User: An arginine stands out at this site on leucyl/phenylalanyl-tRNA--protein transferase from Endozoicomonas, projecting from a helix toward acidic and aromatic side chains of a nanobody.

The target: MLLNTIHLIVFKVQNFQSLCNIKLSMDIFLHQLNPVKADFPPVSEALEQPNGLLAFAGTLNTPTLLTAYQQGIFPWFNEGEPILWWSPDPRMIIRPESLHISRSMKKELRRHNYQITIDQNFSGVMHQCRVLREHAEGTWITNQMEAAYNQLHREGYAHSVEITDDGELVGGIYGLAMDRMFFGESMFSKKTNASKLAIIYLCRFLAEQGIKILDCQVPNPHLESLGAIRIPRHLFMKYLKRYCRSTESVANWN

The starting nanobody: QVQLVESGGGLVQPGGSLRLSCAASGFPFTYNGMNWVRQPPGKGLEWVSGISAFRGSAVYADSVEGRFTIIRDNDKKMVYLQMTSLKTEDTAVYYCAKDYFDYYGKDPDDLAHEGQGTQVTVSS

Modelled complex:
Amino acid sequence: MLLNTIHLIVFKVQNFQSLCNIKLSMDIFLHQLNPVKADFPPVSEALEQPNGLLAFAGTLNTPTLLTAYQQGIFPWFNEGEPILWWSPDPRMIIRPESLHISRSMKKELRRHNYQITIDQNFSGVMHQCRVLREHAEGTWITNQMEAAYNQLHREGYAHSVEITDDGELVGGIYGLAMDRMFFGESMFSKKTNASKLAIIYLCRFLAEQGIKILDCQVPNPHLESLGAIRIPRHLFMKYLKRYCRSTESVANWN
Amino acid sequence: QVQLVESGGGLVQPGGSLRLSCAASGFPFTYNGMNWVRQPPGKGLEWVSGISAFRGSAVYADSVEGRFTIIRDNDKKMVYLQMTSLKTEDTAVYYCAKDYFDYYGKDPDDLAHEGQGTQVTVSS
């Protein structure tokens, strides 16, 4: 069902010769972003099926991406597709201050003797997320996305946690930080518990730095087992208005 | 290879002061929390104090709060425990330990300590 709907939308966009909104049904249109101005519609206009699809086209430049995230919107699309923009309902979050890690889990994580760093290999983490996602889930981390998020990192908006084992990158997580928000993008694991250690460490760091919400975007059972919760999108938007009033992170990433 | 080397222990009278040091190597020191644990004679490990990664937010066991101060120096990869108003109950072998997570009231037996420790003896 979801795949048929996405393929139909992509087919319509690819065969359309005009830069305007695409009619999906009698009363439903998919908004086309202006290539120069990030003119996102209200997130209440996102489709229910597929959940959260809001707009297409636009660019992945820094101003557009920061505007999108501040409005509860993120890009997610496959290689060869137009850029698709999403704001799903419900949204999944973690409150870093509320994360609880059992004693047995901490003991298990310590047994691996992995090493942890921040922002020492953002491009490596992003690349591994792309390669492993291509193998398992298709190609939504595209060359365009990789280039755009590496640029966000160079500009100080995107950050990573690296997990290494004897110098080898074996896990990590990356995302964007703005004000009191962190927007989690992707994580990978090549060895047991590496991504779990990465996100738990990230949450502890975020809590200590005053970050209030880790946005997980879509529901994920693994994140729920770590204490992620589903919230209505309108409540998520209320948190954005409170905690994401600036593009500058409150955390010290240096 | 992870190495933690404790020093600065010794014999001191009640009410005295000591400063313990822990030299760390073989891991990305700044990104780890650091702790002091101790083992009194004939007893198990007891958590003393912890300091978080980066900013260095400190926490203390109730028995030492107000008397001990934990400090980290990321440039030198050192952790210190400044001890004052020492009591005979503070007599123990003191170890430093690294931790991925902040240590708030956790079981000291779960912390990895790598060094031989440093003996503190408080007696008249």
């Amino acid at each position: 069902m979801l795949l048929n709907t996405i393929h139909l939308i992509v087919f319509k966009v690819q065969n359309f010769q005009s830069l305007c909104n695409i009619k999906l049904s009698m009363d439903i249109f998919l908004h086309q972003l202006n290539p120069v101005k990030a003119d996102f519609p209200p997130v209440s206009e996102a489709l229910e099926q597929p959940n959260g699809l809001l707009a297409f086209a636009g660019t992945l430049n820094t101003p557009t991406l920061l505007t999108a995230y501040q409005q509860g919107i993120f890009p997610w699309f496959n290689e060869g597709e137009p850029i698709l923009w999403w704001s799903p309902d419900p949204r999944m979050i973690i409150r870093p201050e509320s994360l609880h890690i059992s004693r047995s889990m901490k003991k298990e994580l310590r047994r691996h003797n992995y090493q942890i760093t921040i922002d020492q290999n953002f491009s490596g983490v992003m690349h591994q997320c792309r390669v492993l996602r291509e193998h398992a889930e298709g190609t939504w981390i595209t060359n365009q996305m990789e280039a755009a998020y590496n640029q966000l990192h160079r500009e100080g908006y995107a950050h990573s946690v690296e997990i290494t084992d004897d110098g080898e990158l074996v896990g990590g997580i990356y995302g964007l930080a703005m004000d009191r928000m962190f927007f989690g993008e992707s994580m990978f694991s090549k060895k047991t518990n590496a991504s779990k250690l990465a996100i738990i460490y990230l949450c502890r760091f975020l809590a200590e730095q005053g970050i209030k919400i880790l946005d997980c975007q879509v529901p994920n059972p693994h994140l729920e087992s770590l204490g992620a919760i589903r919230i209505p999108r309108h409540l998520f938007m209320k948190y954005l208005k409170r905690y994401c009033r600036s593009t500058e992170s409150v955390a010290n990433w240096n | 290879q992870v190495q933690l080397v404790e020093s600065g222990g010794g014999l001191v009278q009640p009410g005295g002061s000591l400063r313990l040091s822990c030299a760390a190597s073989g891991f990305p020191f700044t990104y780890n929390g650091m702790n002091w644990v101790r083992q009194p004679p004939g007893k198990g490990l007891e958590w003393v104090s912890g300091i978080s990664a980066f900013r260095g937010s400190a926490v203390y066991a109730d028995s030492v709060e107000g008397r001990f101060t934990i400090i980290r120096d990321n440039d030198k990869k050192m952790v210190y425990l400044q001890m004052t108003s020492l009591k005979t109950e503070d007599t123990a072998v003191y170890y430093c330990a690294k931790d991925y997570f902040d240590y708030y009231g956790k079981d000291p037996d779960d912390l990895a300590h790598e060094g031989q420790g440093t003996q503190v003896t408080v007696s008249s």

How should I read the comparisons?

Reply: Every structure here is predicted, and every binding outcome is inferred from those structures, not measured. Each variant is compared with the working design, the best so far. Numbering is sequential, without an antibody scheme.

User: What happens with binder alanine 53 to serine in CDR2 and tyrosine 100 to proline in CDR3?

Reply: Ala53 grazes target Tyr201, while Tyr100 lies against Arg110, Tyr114, Ile116 and Leu197 and hydrogen-bonds to the Tyr114 backbone. The pair is predicted to be strongly deleterious. No reliable pose emerges. Proline may cost those contacts and distort the loop, but neither swap is tested alone.

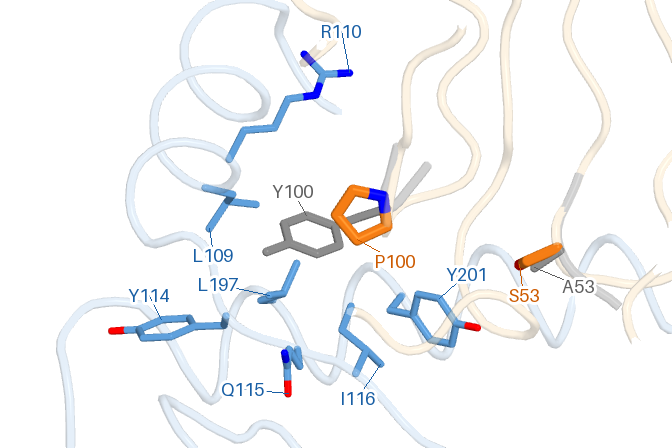
Tyrosine 100 to proline and alanine 53 to serine are overlaid on the earlier pose, with old side chains gray, new ones orange, and target residues, including Arg110, Tyr114 and Tyr201, blue. Each close-up shows one of several predicted models, with close polar atoms joined by dashes; the text follows the consensus of the predictions, so the two can differ.

User: And aspartate 102 to glycine?

Reply: This CDR3 aspartate forms a salt bridge with target Arg204 but sits near Glu208. The predicted effect is positive, making this the working design. Glycine only brushes target Tyr201, and binder Asp110 loses its bridge to Arg103. Relief from repulsion by Glu208, or a freer backbone, may outweigh the lost bridges.

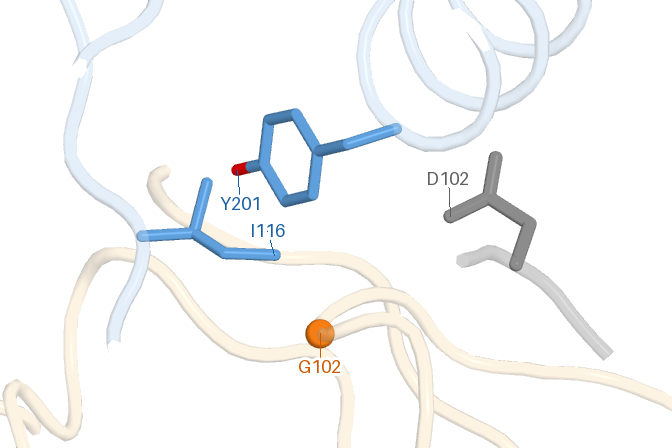
Aspartate 102 to glycine appears by target Ile116 and Tyr201, with the old binder overlaid on the new pose.

User: What about proline 28 to phenylalanine with serine 52 to asparagine?

Reply: Pro28, in CDR1, rests on the target strand at Gln115 and Thr117, and Ser52, in CDR2, hydrogen-bonds to Glu208. Together the swaps have a large negative predicted effect. The binder cannot be placed confidently, perhaps because one or both larger side chains fit poorly.

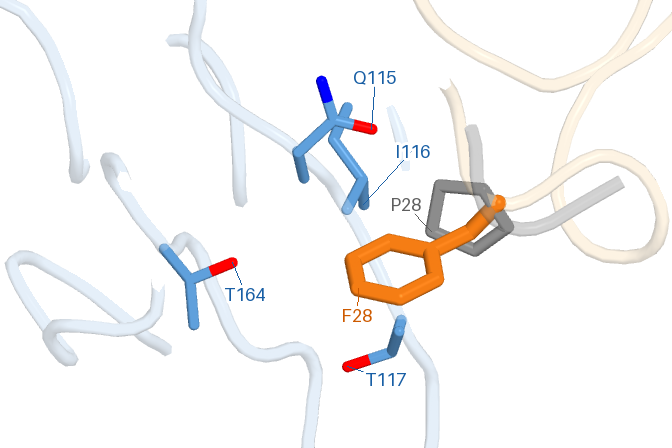
Proline 28 to phenylalanine is shown with target Gln115, Ile116 and Thr117.

User: How does tyrosine 103 to phenylalanine fare in CDR3?

Reply: Tyr103 leans on target Arg204. Removing its hydroxyl is predicted to be deleterious. Phenylalanine touches target Tyr201, Arg204, Phe205 and Glu208, so broader contact need not mean a better design. The hydroxyl may suit this partly charged surface.

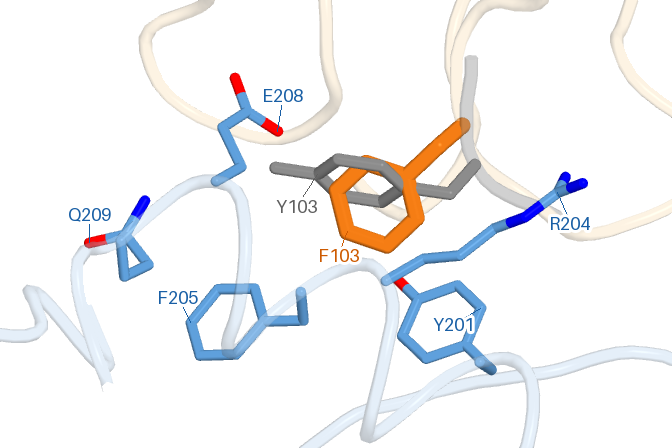
Tyrosine 103 to phenylalanine faces target Tyr201, Arg204, Phe205 and Glu208.

User: And next door, tyrosine 104 to leucine?

Reply: Tyr104 has no consistent target partner. The swap is predicted to be neutral, and the working design stands. Leucine finds no partner either, suggesting that the ring contributes little.

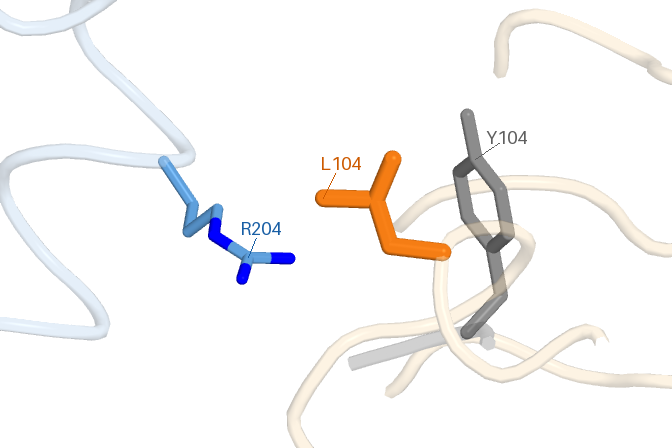
Tyrosine 104 to leucine appears with target Arg204, the old binder overlaid on the new pose.

User: What of proline 28 to glycine plus tyrosine 104 to arginine?

Reply: Pro28 covers target Gln115 and Thr117, while Tyr104 makes no lasting contact. The predicted effect is strongly negative, with no dependable pose. Both designs replacing Pro28 fare badly, hinting that its rigid ring matters, though each carries another swap.

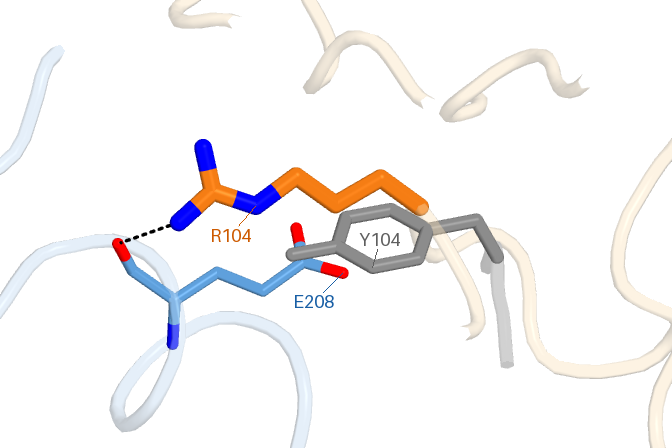
Tyrosine 104 to arginine is drawn with target Glu208.

User: What does tyrosine 103 to alanine do?

Reply: It removes the ring lying against target Arg204, which is predicted to be deleterious. Alanine only skims Tyr201, Arg204 and Glu208. Binder Phe54 gains contact with target Trp253, but Ser52 loses its bond to Glu208. Alongside the phenylalanine result, this suggests the helix prefers a complete tyrosine.

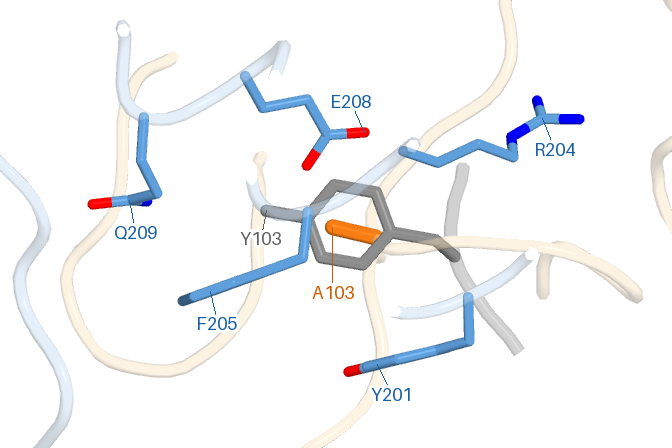
Tyrosine 103 to alanine is shown beside target Tyr201, Arg204 and Glu208.

User: How about asparagine 32 to tyrosine with aspartate 109 to glutamate?

Reply: Asn32, in CDR1, has no regular partner, and Asp109, in CDR3, just reaches target Arg110. This pair is predicted to be beneficial, and both swaps carry forward. Tyr32 settles against target Ile116 and hydrogen-bonds to its backbone. Glu109 forms a salt bridge with Arg103 and bonds through its own backbone to Arg110. Longer reach could help at either position.

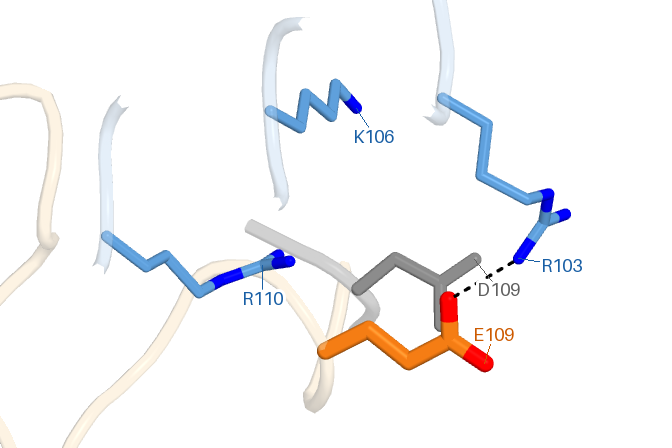
Aspartate 109 to glutamate appears with target Arg103, Lys106 and Arg110.

User: And threonine 30 to arginine in CDR1?

Reply: Thr30 does not consistently touch the target. Here the predicted effect is negative. Arginine bonds to the backbone of target Asn254, and binder Phe54 and Tyr100 gain contacts. However, packing is lost between Tyr31 and target Gln120, Tyr32 and Ile116, and Phe54 and Asn254. The new bond may come at the price of a less well seated CDR1.

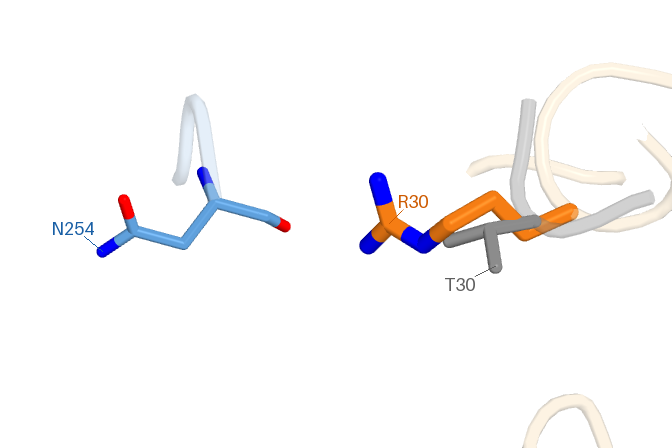
Threonine 30 to arginine is drawn with target Asn254.

User: What about phenylalanine 101 to tryptophan in CDR3?

Reply: Phe101 nestles among target Lys106, Leu109, Ile200 and Arg204. Enlarging it is predicted to be deleterious. Tryptophan trades Leu109 for Leu197, and binder Asp110 loses a salt bridge with Arg204. The bigger ring may shift the loop in this largely hydrophobic patch.

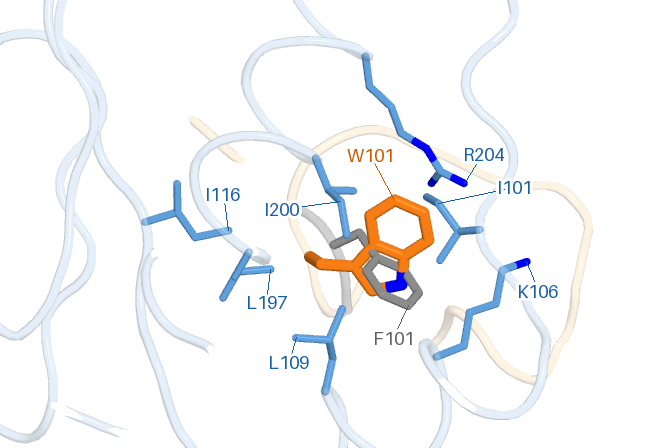
Phenylalanine 101 to tryptophan sits among target Lys106, Leu109, Leu197, Ile200 and Arg204.

User: And arginine 55 to serine with glutamate 109 to tyrosine?

Reply: Arg55, in CDR2, lightly touches target Asn252. Glu109 pairs with Arg103 and bonds through its backbone to Arg110. The combination has a negative predicted effect. Ser55 finds no stable contact, while Tyr109 keeps the backbone bond but merely rests against Arg103. Losing the charge pair is a plausible cause, though the serine could contribute.

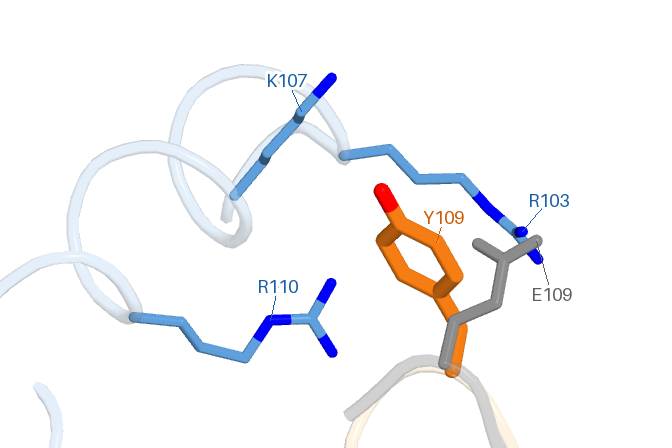
Glutamate 109 to tyrosine appears beside target Arg103, Lys107 and Arg110.

User: What follows from alanine 53 to proline and tyrosine 104 to glycine?

Reply: Ala53 grazes target Tyr201, and Tyr104 now brushes Arg204 and Glu208. Predicted to be beneficial, the pair joins the working design. Pro53 keeps the light touch, and Gly104 has no steady partner. The backbone of binder Tyr103 gains a bond to target Arg204, which loses its contacts with Asp99 and Phe101. A stiffer CDR2 or a more pliable CDR3 might explain the gain.

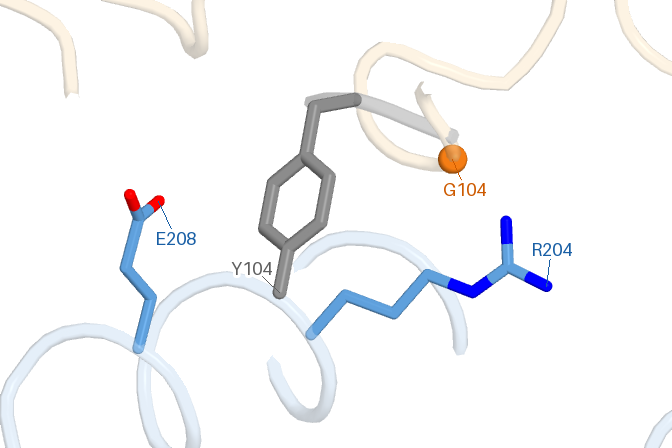
Tyrosine 104 to glycine is shown with target Arg204 and Glu208.

User: How about glycine 26 to leucine with aspartate 110 to glutamine?

Reply: The backbone of Gly26, in CDR1, bonds to target Gln115, and Asp110, in CDR3, forms a salt bridge with Lys106. This design is predicted to be strongly deleterious. Leu26 retains the backbone bond, while Gln110 contacts target Lys107 and hydrogen-bonds to Arg110.

Elsewhere, binder Tyr32 and Tyr100 gain bonds to the Tyr114 backbone and Asp99 pairs with Arg110. Tyr32 loses its packing against Ile116, Ser52 its bond to Glu208, and Tyr100 its bond to Leu109. Either the missing charge or the loss of glycine's flexibility could drive this rearrangement.

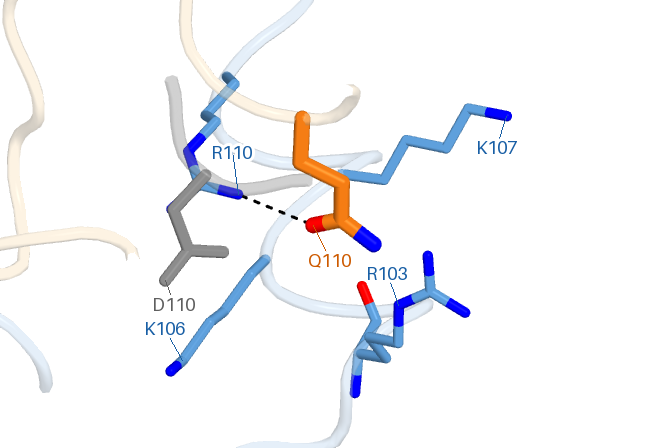
Aspartate 110 to glutamine appears with target Lys106, Lys107 and Arg110, the old binder overlaid on the new pose.

User: And tyrosine 31 to glutamate in CDR1?

Reply: Tyr31 lies across target Thr117, Ile118 and Gln120, hydrogen-bonding to Gln120 and, through its backbone, to Tyr201. A large negative effect is predicted, and no trustworthy pose results. A charged carboxylate is probably a poor substitute for a ring covering this strand.

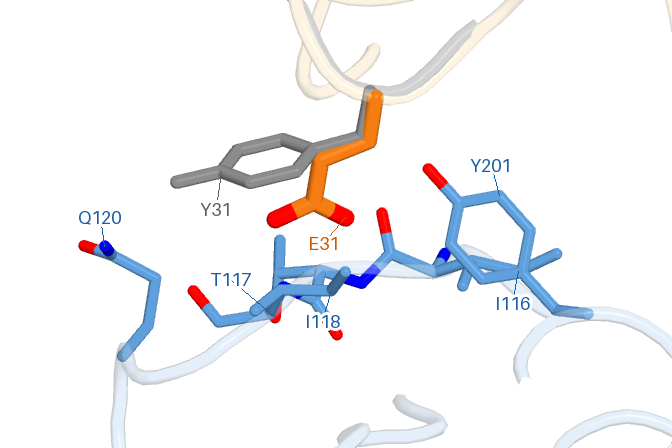
Tyrosine 31 to glutamate is overlaid on the earlier pose, with target Thr117, Ile118, Gln120 and Tyr201.

User: What about tyrosine 100 to arginine?

Reply: Tyr100 now rests on target Leu109 and Arg110 and bonds to the backbones of Leu109 and His112. The swap is predicted to be beneficial and is kept. Arg100 lies against target Arg110 despite their like charges, which does not itself explain the gain. The benefit may be indirect, since binder Phe101 gains contact with Arg110 and Leu197, and Glu109 forms a salt bridge with Arg110.

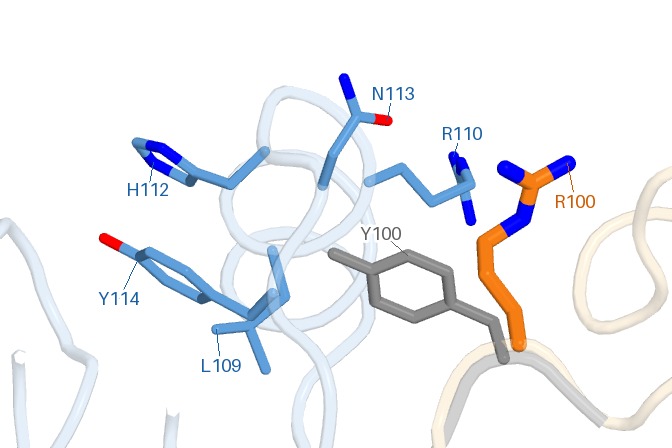
Tyrosine 100 to arginine is drawn with target Leu109, Arg110 and His112.

User: Which design ranks best overall?

Reply: The one carrying Tyr32, Pro53, Arg100, Gly102, Gly104 and Glu109 ranks far above the start, with a confidently predicted interface.

Its sequence: QVQLVESGGGLVQPGGSLRLSCAASGFPFTYYGMNWVRQPPGKGLEWVSGISPFRGSAVYADSVEGRFTIIRDNDKKMVYLQMTSLKTEDTAVYYCAKDRFGYGGKDPEDLAHEGQGTQVTVSS

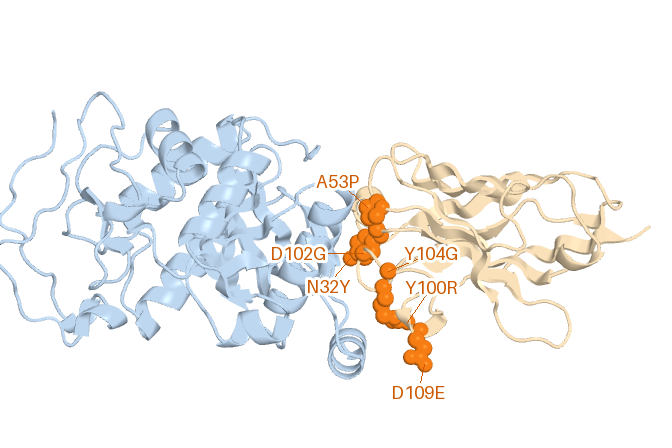
The whole final complex shows the target in pale blue and the binder in pale orange, with side chains that differ from the start as orange spheres.

User: What does this target want from a binder?

Reply: Along the target strand from Gln115 to Ile118, the predictions favor rings and hydrogen bonds, supplied by binder Pro28, Tyr31, Tyr32 and the Gly26 backbone. Tyr31 has the clearest individual support.

Against the helices, they favor phenylalanine over tryptophan at binder position 101, beside target Leu109 and Leu197, and tyrosine at 103, spanning Tyr201, Arg204, Phe205 and Glu208. Binder Ser52 also bonds to Glu208, and Phe54 covers Phe205. Acidic side chains at binder positions 109 and 110 complement target Arg110 and Lys106, though that evidence comes from paired swaps. Arg100 and Gly102 are each favored, as is Pro53 together with Gly104, possibly through loop shape.

The predictions argue against glutamate at 31, arginine at 30, aspartate at 102 near target Glu208, and trimming Tyr103. Paired swaps also suggest avoiding proline at 100, replacing Pro28, or neutralizing the acids that face the target's basic helix.